The target is a bacterial HTH hxlR-type domain-containing protein.

Target sequence: MKVTNDICPVVSFTEMLGGRWKLIIINTLRNRGVVRFGQLASSIPNISRKVLTDQLKSLEGDNLISRKQYQQIPPKVEYSLTTKADGLCSVFKTIEDWIKKS

Starting minibinder sequence: SLYELKIAPEFDLDDEEDFYKKLTTTIVTEEELEKILEEKGFKKPQEGILDGKPYSYYMLIDNEKNTATQYIYRKLDDN

Co-folded model of the target and the binder:
């Protein structure tokens, strides 16, 4: 189905969150809270570090994750969900309910 | 005076092991250290801890590459 963004929110959702990894990354952060890159990479089977890096940049650009960098030696970088992404919690619950009924 | 100078060039901010892999340590004189810092335009250092010891440091962040370069130094007690 191809529709314009003005008409179909599924198109908007797919553009923002589509592909193999973005929803999995968000769900991992929902379950784990605040994590570092290595923890994410270990938690998501079969994702390469390059792909994870690209996916995180895309999610940050859409304001779905927060990247916090600490001034220290060495610097620490942590990832977490934004308040915009908190709205997806009910979506994930609905997905889970639908899957269980299937 | 002698200084311990550690440099980690262009390490991946998301990979803790990359910092340590790229970290080099040299011993430099105060004059050598001052020249390096002047050439980079570093003015006021930040203070931090590495391996339980206090260091002064400067950091250059490249957000587009998701990398950093860190210059880390401390005065040695060998007067």
């Amino acid at each position: 189905m191809k529709v314009t963004n003005d008409i179909c929110p599924v198109v908007s959702f797919t553009e923002m969150l589509g592909g193999r990894w973005k929803l999995i990354i968000i769900n991992t952060l929902r379950n784990r809270g605040v994590v570092r890159f290595g923890q994410l990479a270990s938690s998501i089977p079969n994702i390469s570090r390059k792909v994870l890096t690209d996916q995180l940049k895309s999610l940050e650009g859409d304001n779905l994750i927060s990247r916090k960098q600490y001034q220290q030696i060495p610097p620490k970088v942590e990832y977490s969900l934004t308040t915009k992404a908190d709205g997806l919690c009910s979506v994930f619950k609905t997905i889970e309910d639908w899957i269980k009924k299937s | 005076s002698l200084y311990e100078l550690k440099i980690a060039p262009e390490f991946d901010l998301d990979d803790e092991e990359d910092f340590y892999k790229k970290l080099t340590t040299t011993i430099v004189t105060e004059e050598e250290l001052e020249k390096i810092l002047e050439e980079k335009g570093f003015k006021k250092p930040q203070e931090g801890i590495l391996d339980g010891k206090p260091y002064s440091y400067y950091m250059l962040i490249d957000n587009e590459k998701n990398t950093a370069t860190q210059y880390i130094y401390r005065k040695l007690d060998d007067n």

All structures and binding outcomes here are predicted by computer, not measured.

## Trial 1: F19V

With F19V, predicted binding to the target is impaired. F19, in the binder's first helix, lies against P74 in a target loop, and the valine variant cannot be placed reliably on the target. Aromatic rings stack well on proline, and valine is probably too short to replace that contact.

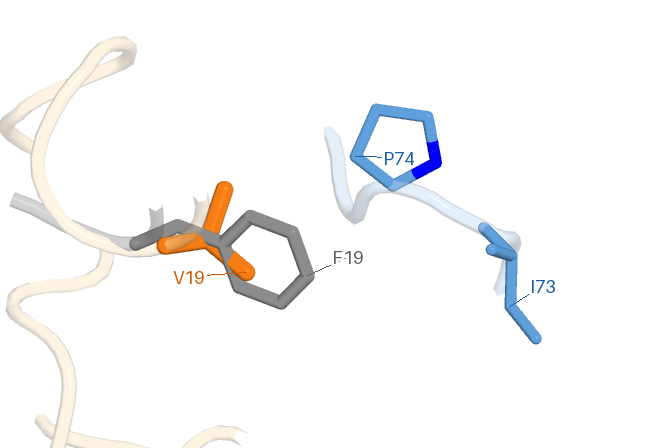
F19V near target I73 and P74, with the old side chain in gray, the new one in orange and target residues in blue. Dashes in these pictures mark polar contacts in a single prediction; the text counts only contacts that most of the models share.

## Trial 2: G48P

The G48P variant is predicted to engage the target less strongly than the parent sequence, the best design so far. G48, in the binder's third strand, only grazes target I73, yet proline here leaves the binding mode uncertain. Proline restricts the backbone and removes an amide hydrogen, so it may distort the strand.

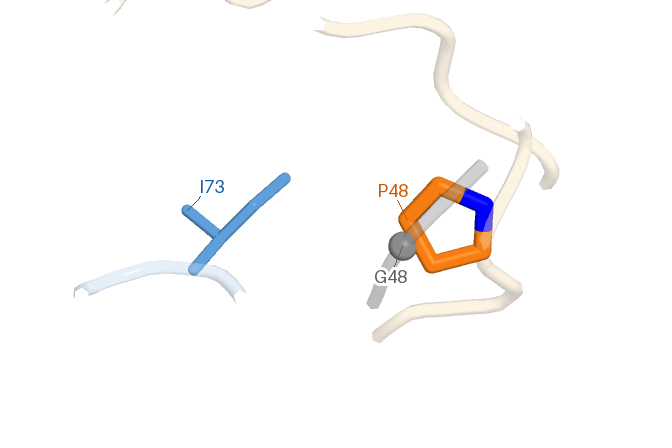
G48P near target I73, with the variant laid onto the parent's pose.

## Trial 3: Y57I and M59L

Set against the parent sequence, the Y57I/M59L variant is predicted to bind about equally well, and neither mutation is kept. Both sit in the binder's fourth strand. Y57 hydrogen bonds to the backbone of target Q71 and Q72 and rests on I73; isoleucine retains only the I73 contact. L59 meets target Q71 and P75, as methionine does. Elsewhere, binder Q70 gains contact with P75 while binder L13 loses it. In this combination, at least, the tyrosine's hydrogen bonds appear dispensable.

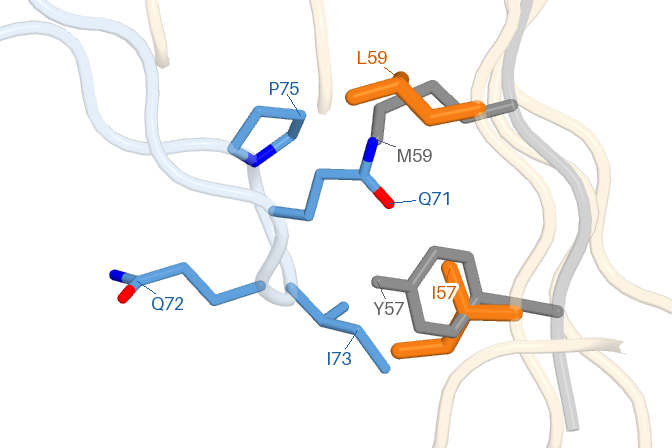
Y57I and M59L with target Q71, Q72, I73 and P75.

## Trial 4: L13V

Predicted binding is essentially preserved with L13V, and the parent sequence stays. In this binder loop, leucine touches target P75, whereas valine touches V77 on the adjoining target strand. One small hydrophobic contact replaces another, which plausibly explains the even result.

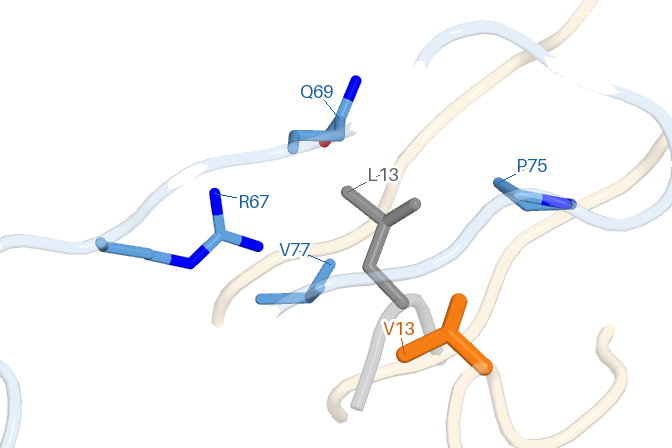
L13V with target R67, Q69, P75 and V77.

## Trial 5: F11W

The F11W variant engages the target less strongly than the parent sequence in the prediction. F11, in the same binder loop as L13, sits against target P75. Tryptophan is also aromatic, but yields no dependable complex. Its larger double ring may not fit the space that phenylalanine occupies.

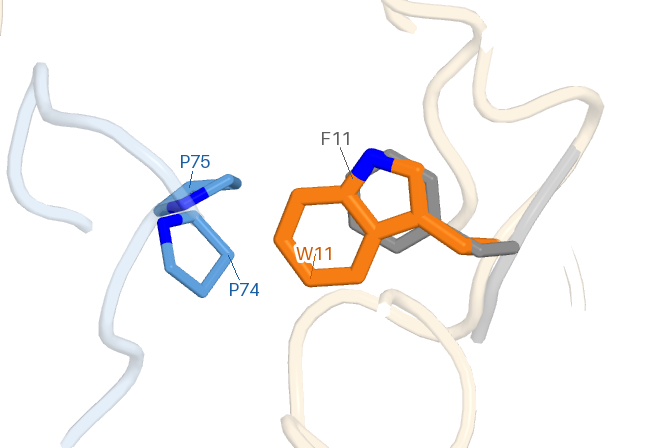
F11W near target P74 and P75, with the variant laid onto the parent's pose.

## Trial 6: Q70L

Between Q70L and the parent sequence, the variant is the weaker predicted binder. Q70, in the binder's fifth strand, hydrogen bonds to the backbone of target Q72 and leans on I73. With leucine, the binder has no well-defined position on the target. Leucine could suit a hydrophobic neighbor like I73, but its side chain cannot supply the hydrogen bond, which may be the problem.

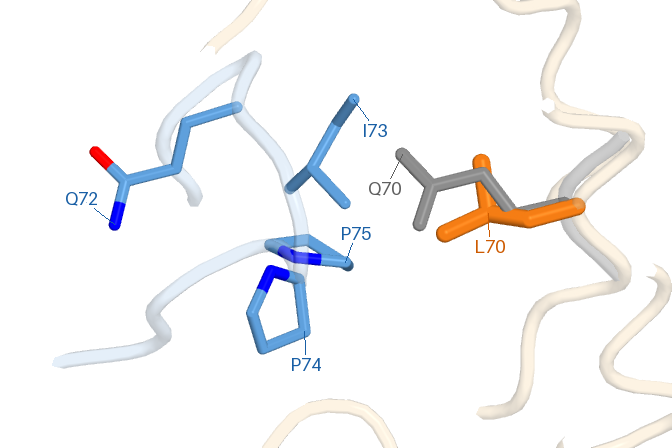
Q70L near target Q72, I73, P74 and P75, with the variant laid onto the parent's pose.

## Trial 7: Q70A

Modelled binding is impaired by Q70A, again without a reliable arrangement of the two chains. Alanine removes both the amide that reaches the target Q72 backbone and most of the surface that meets I73. Since both a small and a large nonpolar residue do worse, the polar tip of glutamine looks important.

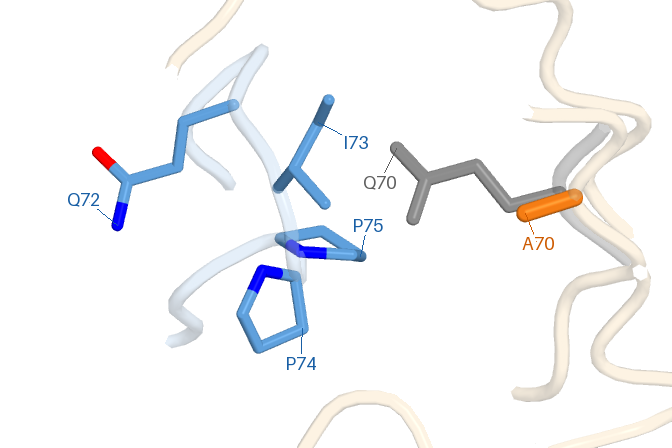
Q70A near target Q72, I73, P74 and P75, with the variant laid onto the parent's pose.

## Trial 8: F11Y and I61L

The F11Y/I61L variant is expected to hold the target less strongly than the parent sequence does. F11Y adds a hydroxyl to the ring on target P75, and I61L moves the branch point of a fourth-strand side chain that touches target Q69. Both are conservative, yet the predicted complex becomes uncertain. This trial alone cannot assign the loss to either.

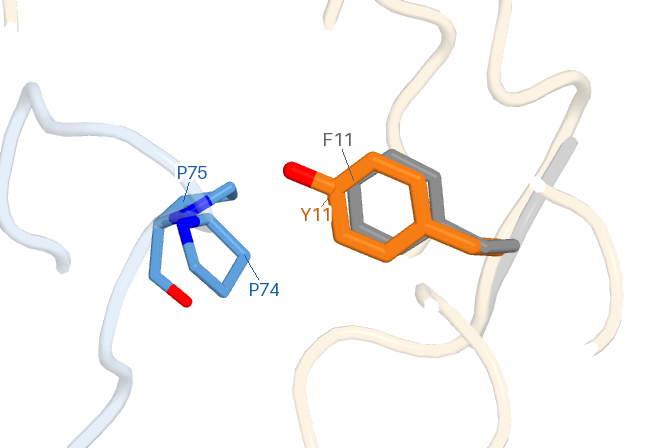
F11Y near target P74 and P75, with the variant laid onto the parent's pose.

## Trial 9: E64D

Compared with the parent sequence, E64D is predicted to bind more tightly, and it becomes the new parent. Position 64 lies in the binder loop between the fourth and fifth strands, and both glutamate and aspartate only brush target K57. The contacts do not explain the gain. Aspartate keeps the negative charge and often suits tight turns, so it may help shape the loop.

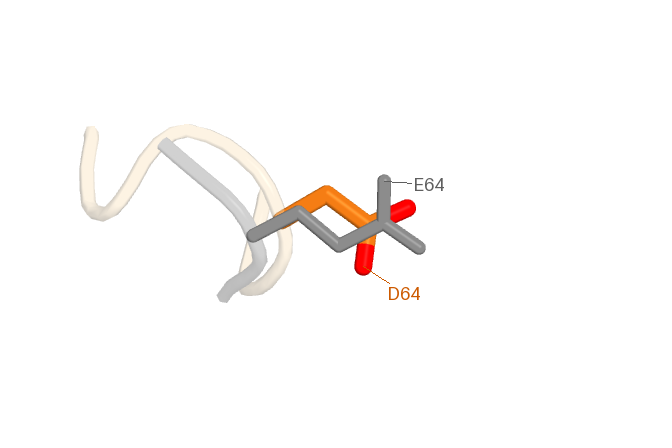
E64D, with no target residue close enough to be drawn.

## Trial 10: L13F and E16K

Predicted binding suffers with L13F and E16K together. F13 keeps leucine's contact with target P75 and adds V77. K16, however, makes no lasting contact, whereas E16, also in a binder loop, lies along target R36 and forms a salt bridge with it.

Other contacts shift too. Binder F11, F19 and I61 gain contacts with target P74, I73 and Q69, respectively. Binder Y20 leaves P74, and hydrogen bonds are lost from binder D14 to target Y79 and from binder N66 to target R67. Reversing the charge beside R36 is a plausible cause, but the mutations are not separated here.

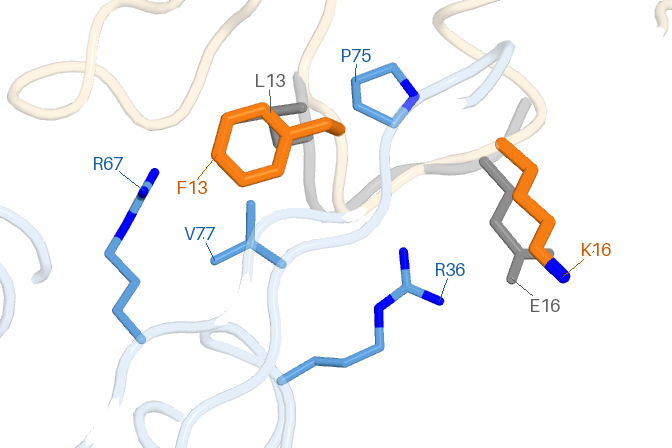
L13F and E16K with target R36, R67, P75 and V77, with the old binder laid onto the new pose.

## Trial 11: F11Y

The F11Y variant is predicted to engage the target far less strongly than the parent sequence, and no trustworthy complex emerges. A single added hydroxyl on the ring that meets target P75 is enough, so it could also account for trial 8. Taken with F11W, this suggests a snug site with little room beyond phenylalanine, whether against the target or within the binder itself.

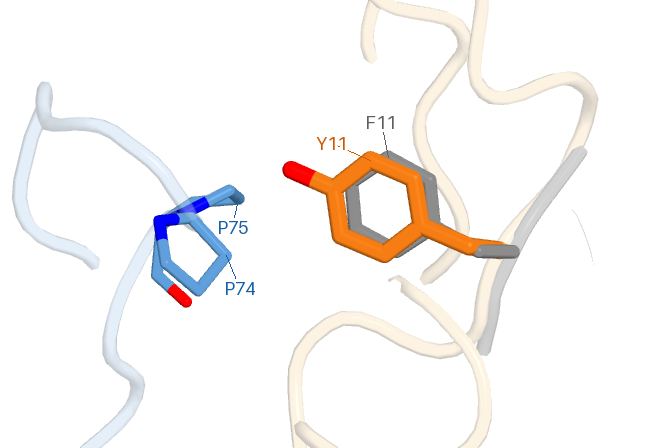
F11Y near target P74 and P75, with the variant laid onto the parent's pose.

## Trial 12: E16H

Next to the parent sequence, E16H is computed to bind more weakly. Histidine gives up the packing and salt bridge with target R36 and touches P74 instead. Being mostly neutral, it is a poor substitute for a carboxylate opposite arginine. This single mutation supports the idea that losing the R36 pairing also contributes in trial 10.

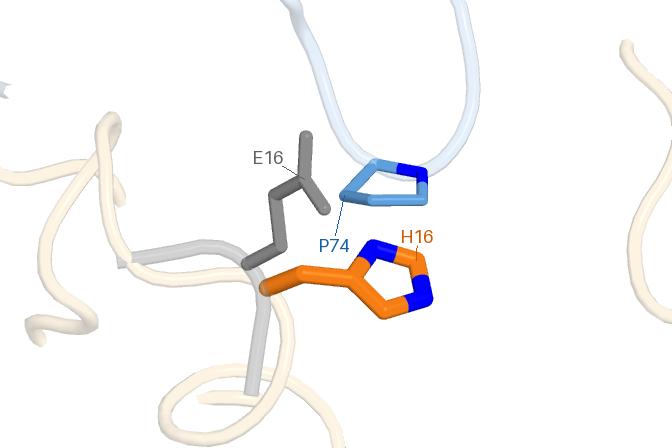
E16H with target P74, with the old binder laid onto the new pose.

## Trial 13: Q70M and I72V

Binding is predicted to be impaired by Q70M with I72V, and the variant's placement is uncertain. Both lie in the binder's fifth strand, facing target I73. Methionine has roughly glutamine's length but lacks the amide that bonds to the target Q72 backbone, while valine trims a carbon from the other side chain on I73. The result fits the earlier Q70 mutations, though I72V may contribute.

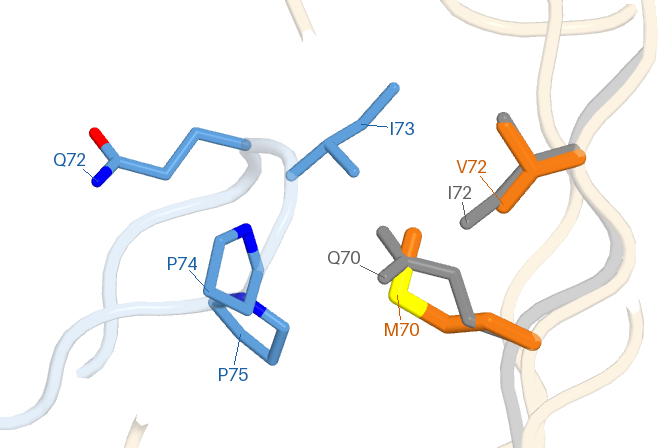
Q70M and I72V near target Q72, I73, P74 and P75, with the variant laid onto the parent's pose.

## Trial 14: N66Q and I72Y

In the prediction, the N66Q/I72Y variant engages the target much less strongly than the parent sequence, with no convincing binding mode. N66Q lengthens a fifth-strand side chain that hydrogen bonds to target R67. I72Y puts a large aromatic ring where isoleucine meets target I73. A displaced amide or crowding at I73 could be responsible, and the trial cannot distinguish them.

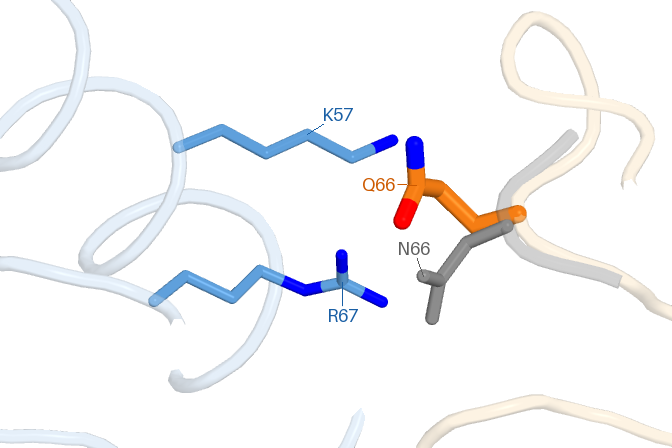
N66Q near target K57 and R67, with the variant laid onto the parent's pose.

## Trial 15: Y57N

Relative to the parent sequence, Y57N is a weaker predicted binder. Asparagine still touches target I73, but loses tyrosine's packing on Q72 and its hydrogen bonds to the Q71 and Q72 backbone. Binder E16 also stops packing against target R36, and binder Q70 against I73. Isoleucine lacks the same hydrogen bonds and is tolerated alongside M59L, so the loss of hydrophobic bulk is the likelier explanation.

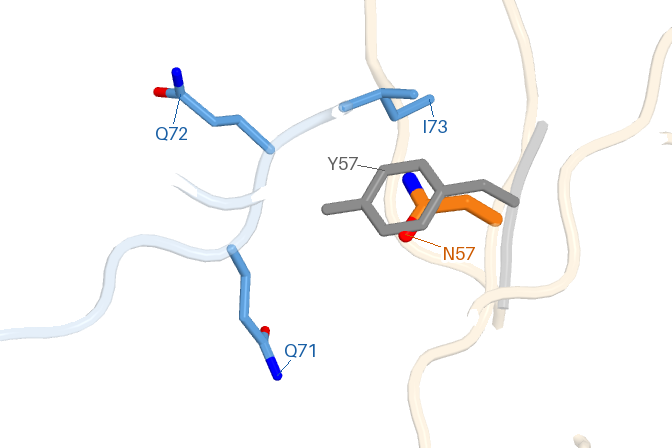
Y57N with target Q71, Q72 and I73.

## Trial 16: N66R

Predicted binding improves with N66R, which joins E64D in the parent sequence. Arginine gives up asparagine's hydrogen bond to target R67, lies along K57 and R67, and forms a salt bridge with E60 on a target helix. This brings its positive charge close to two others, but the added packing and the E60 pairing apparently outweigh the repulsion. Extra length at position 66 is therefore not harmful in itself.

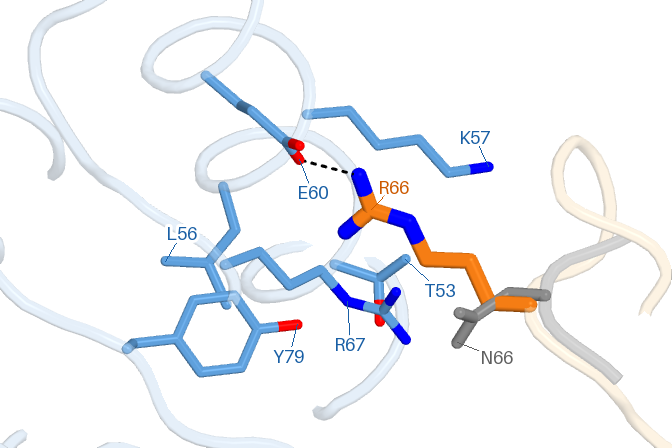
N66R with target T53, L56, K57, E60, R67 and Y79.

## Trial 17: I7T and N63E

The I7T/N63E variant is predicted to engage the target more strongly than the parent sequence, and both mutations are carried forward. Position 7 is in the binder's first strand and position 63 is in the loop beside D64. Neither makes a persistent target contact before or after, so the contacts offer no explanation. An effect on the binder's fold, or longer-range attraction between E63 and basic target residues, is possible, but neither mutation can be credited alone.

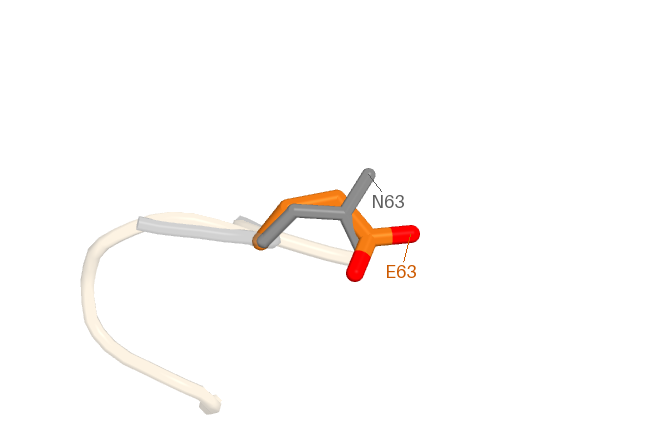
N63E, with no target residue close enough to be drawn.

## Trial 18: Q70N

Against the parent sequence, Q70N is predicted to bind more weakly and is not kept. Asparagine retains the amide but loses the hydrogen bond to the target Q72 backbone, and only skims I73 and P75. Binder F19 gains contact with target P75 and binder L50 with P74, while binder D14 loses a backbone hydrogen bond to target R49. Position 70 seems to need both the amide and glutamine's reach.

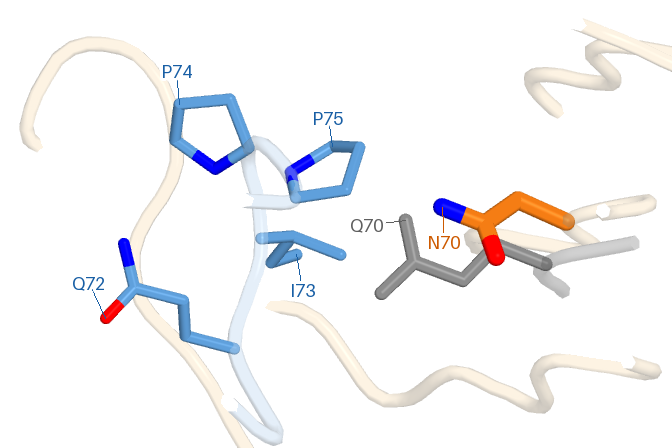
Q70N with target Q72, I73, P74 and P75.

## What the target wants

The best design carries I7T, N63E, E64D and N66R. It is predicted to bind far better than the starting design, and its interface is modelled with confidence.

Final sequence: SLYELKTAPEFDLDDEEDFYKKLTTTIVTEEELEKILEEKGFKKPQEGILDGKPYSYYMLIDEDKRTATQYIYRKLDDN

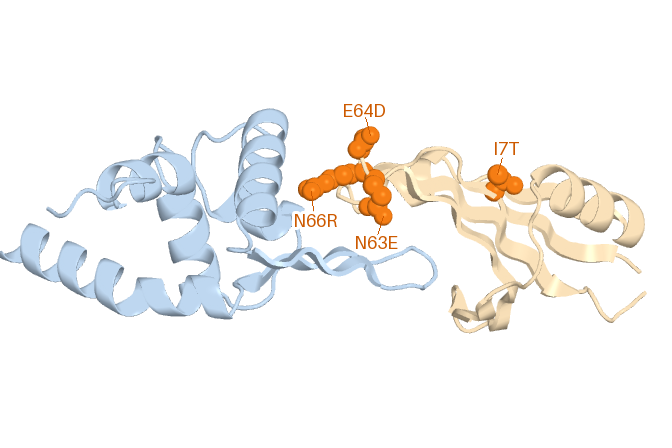
The final complex, with the target in pale blue, the binder in pale orange and side chains that differ from the start as orange spheres.

The predictions favor a close, largely hydrophobic fit around the target loop from Q71 to P75. Binder F19 and Y20 cover P74; F11, L13 and M59 meet P75; and L50, Y57 and I72 surround I73. Phenylalanine is preferred at 11 and 19, and glutamine at 70, where it reaches the target Q72 backbone. There is some latitude: valine serves at 13, and isoleucine at 57 together with leucine at 59.

Around this core, the predictions favor acidic residues facing the target's arginines, and a long basic side chain at 66 to reach target E60. Binder E16 pairs with target R36. Binder D14, never mutated, pairs with R67 in the final model, hydrogen bonds to Y79 and R49, and rests on F37. Aspartate is preferred to glutamate at 64, which makes a backbone hydrogen bond to target K57 in the final model. T7 and E63 are favored as a pair, for reasons that remain unclear.

The predictions argue against enlarging F11, shrinking F19, placing proline at 48, putting a small polar residue at 57, removing the negative charge at 16, and shortening Q70 or making it nonpolar.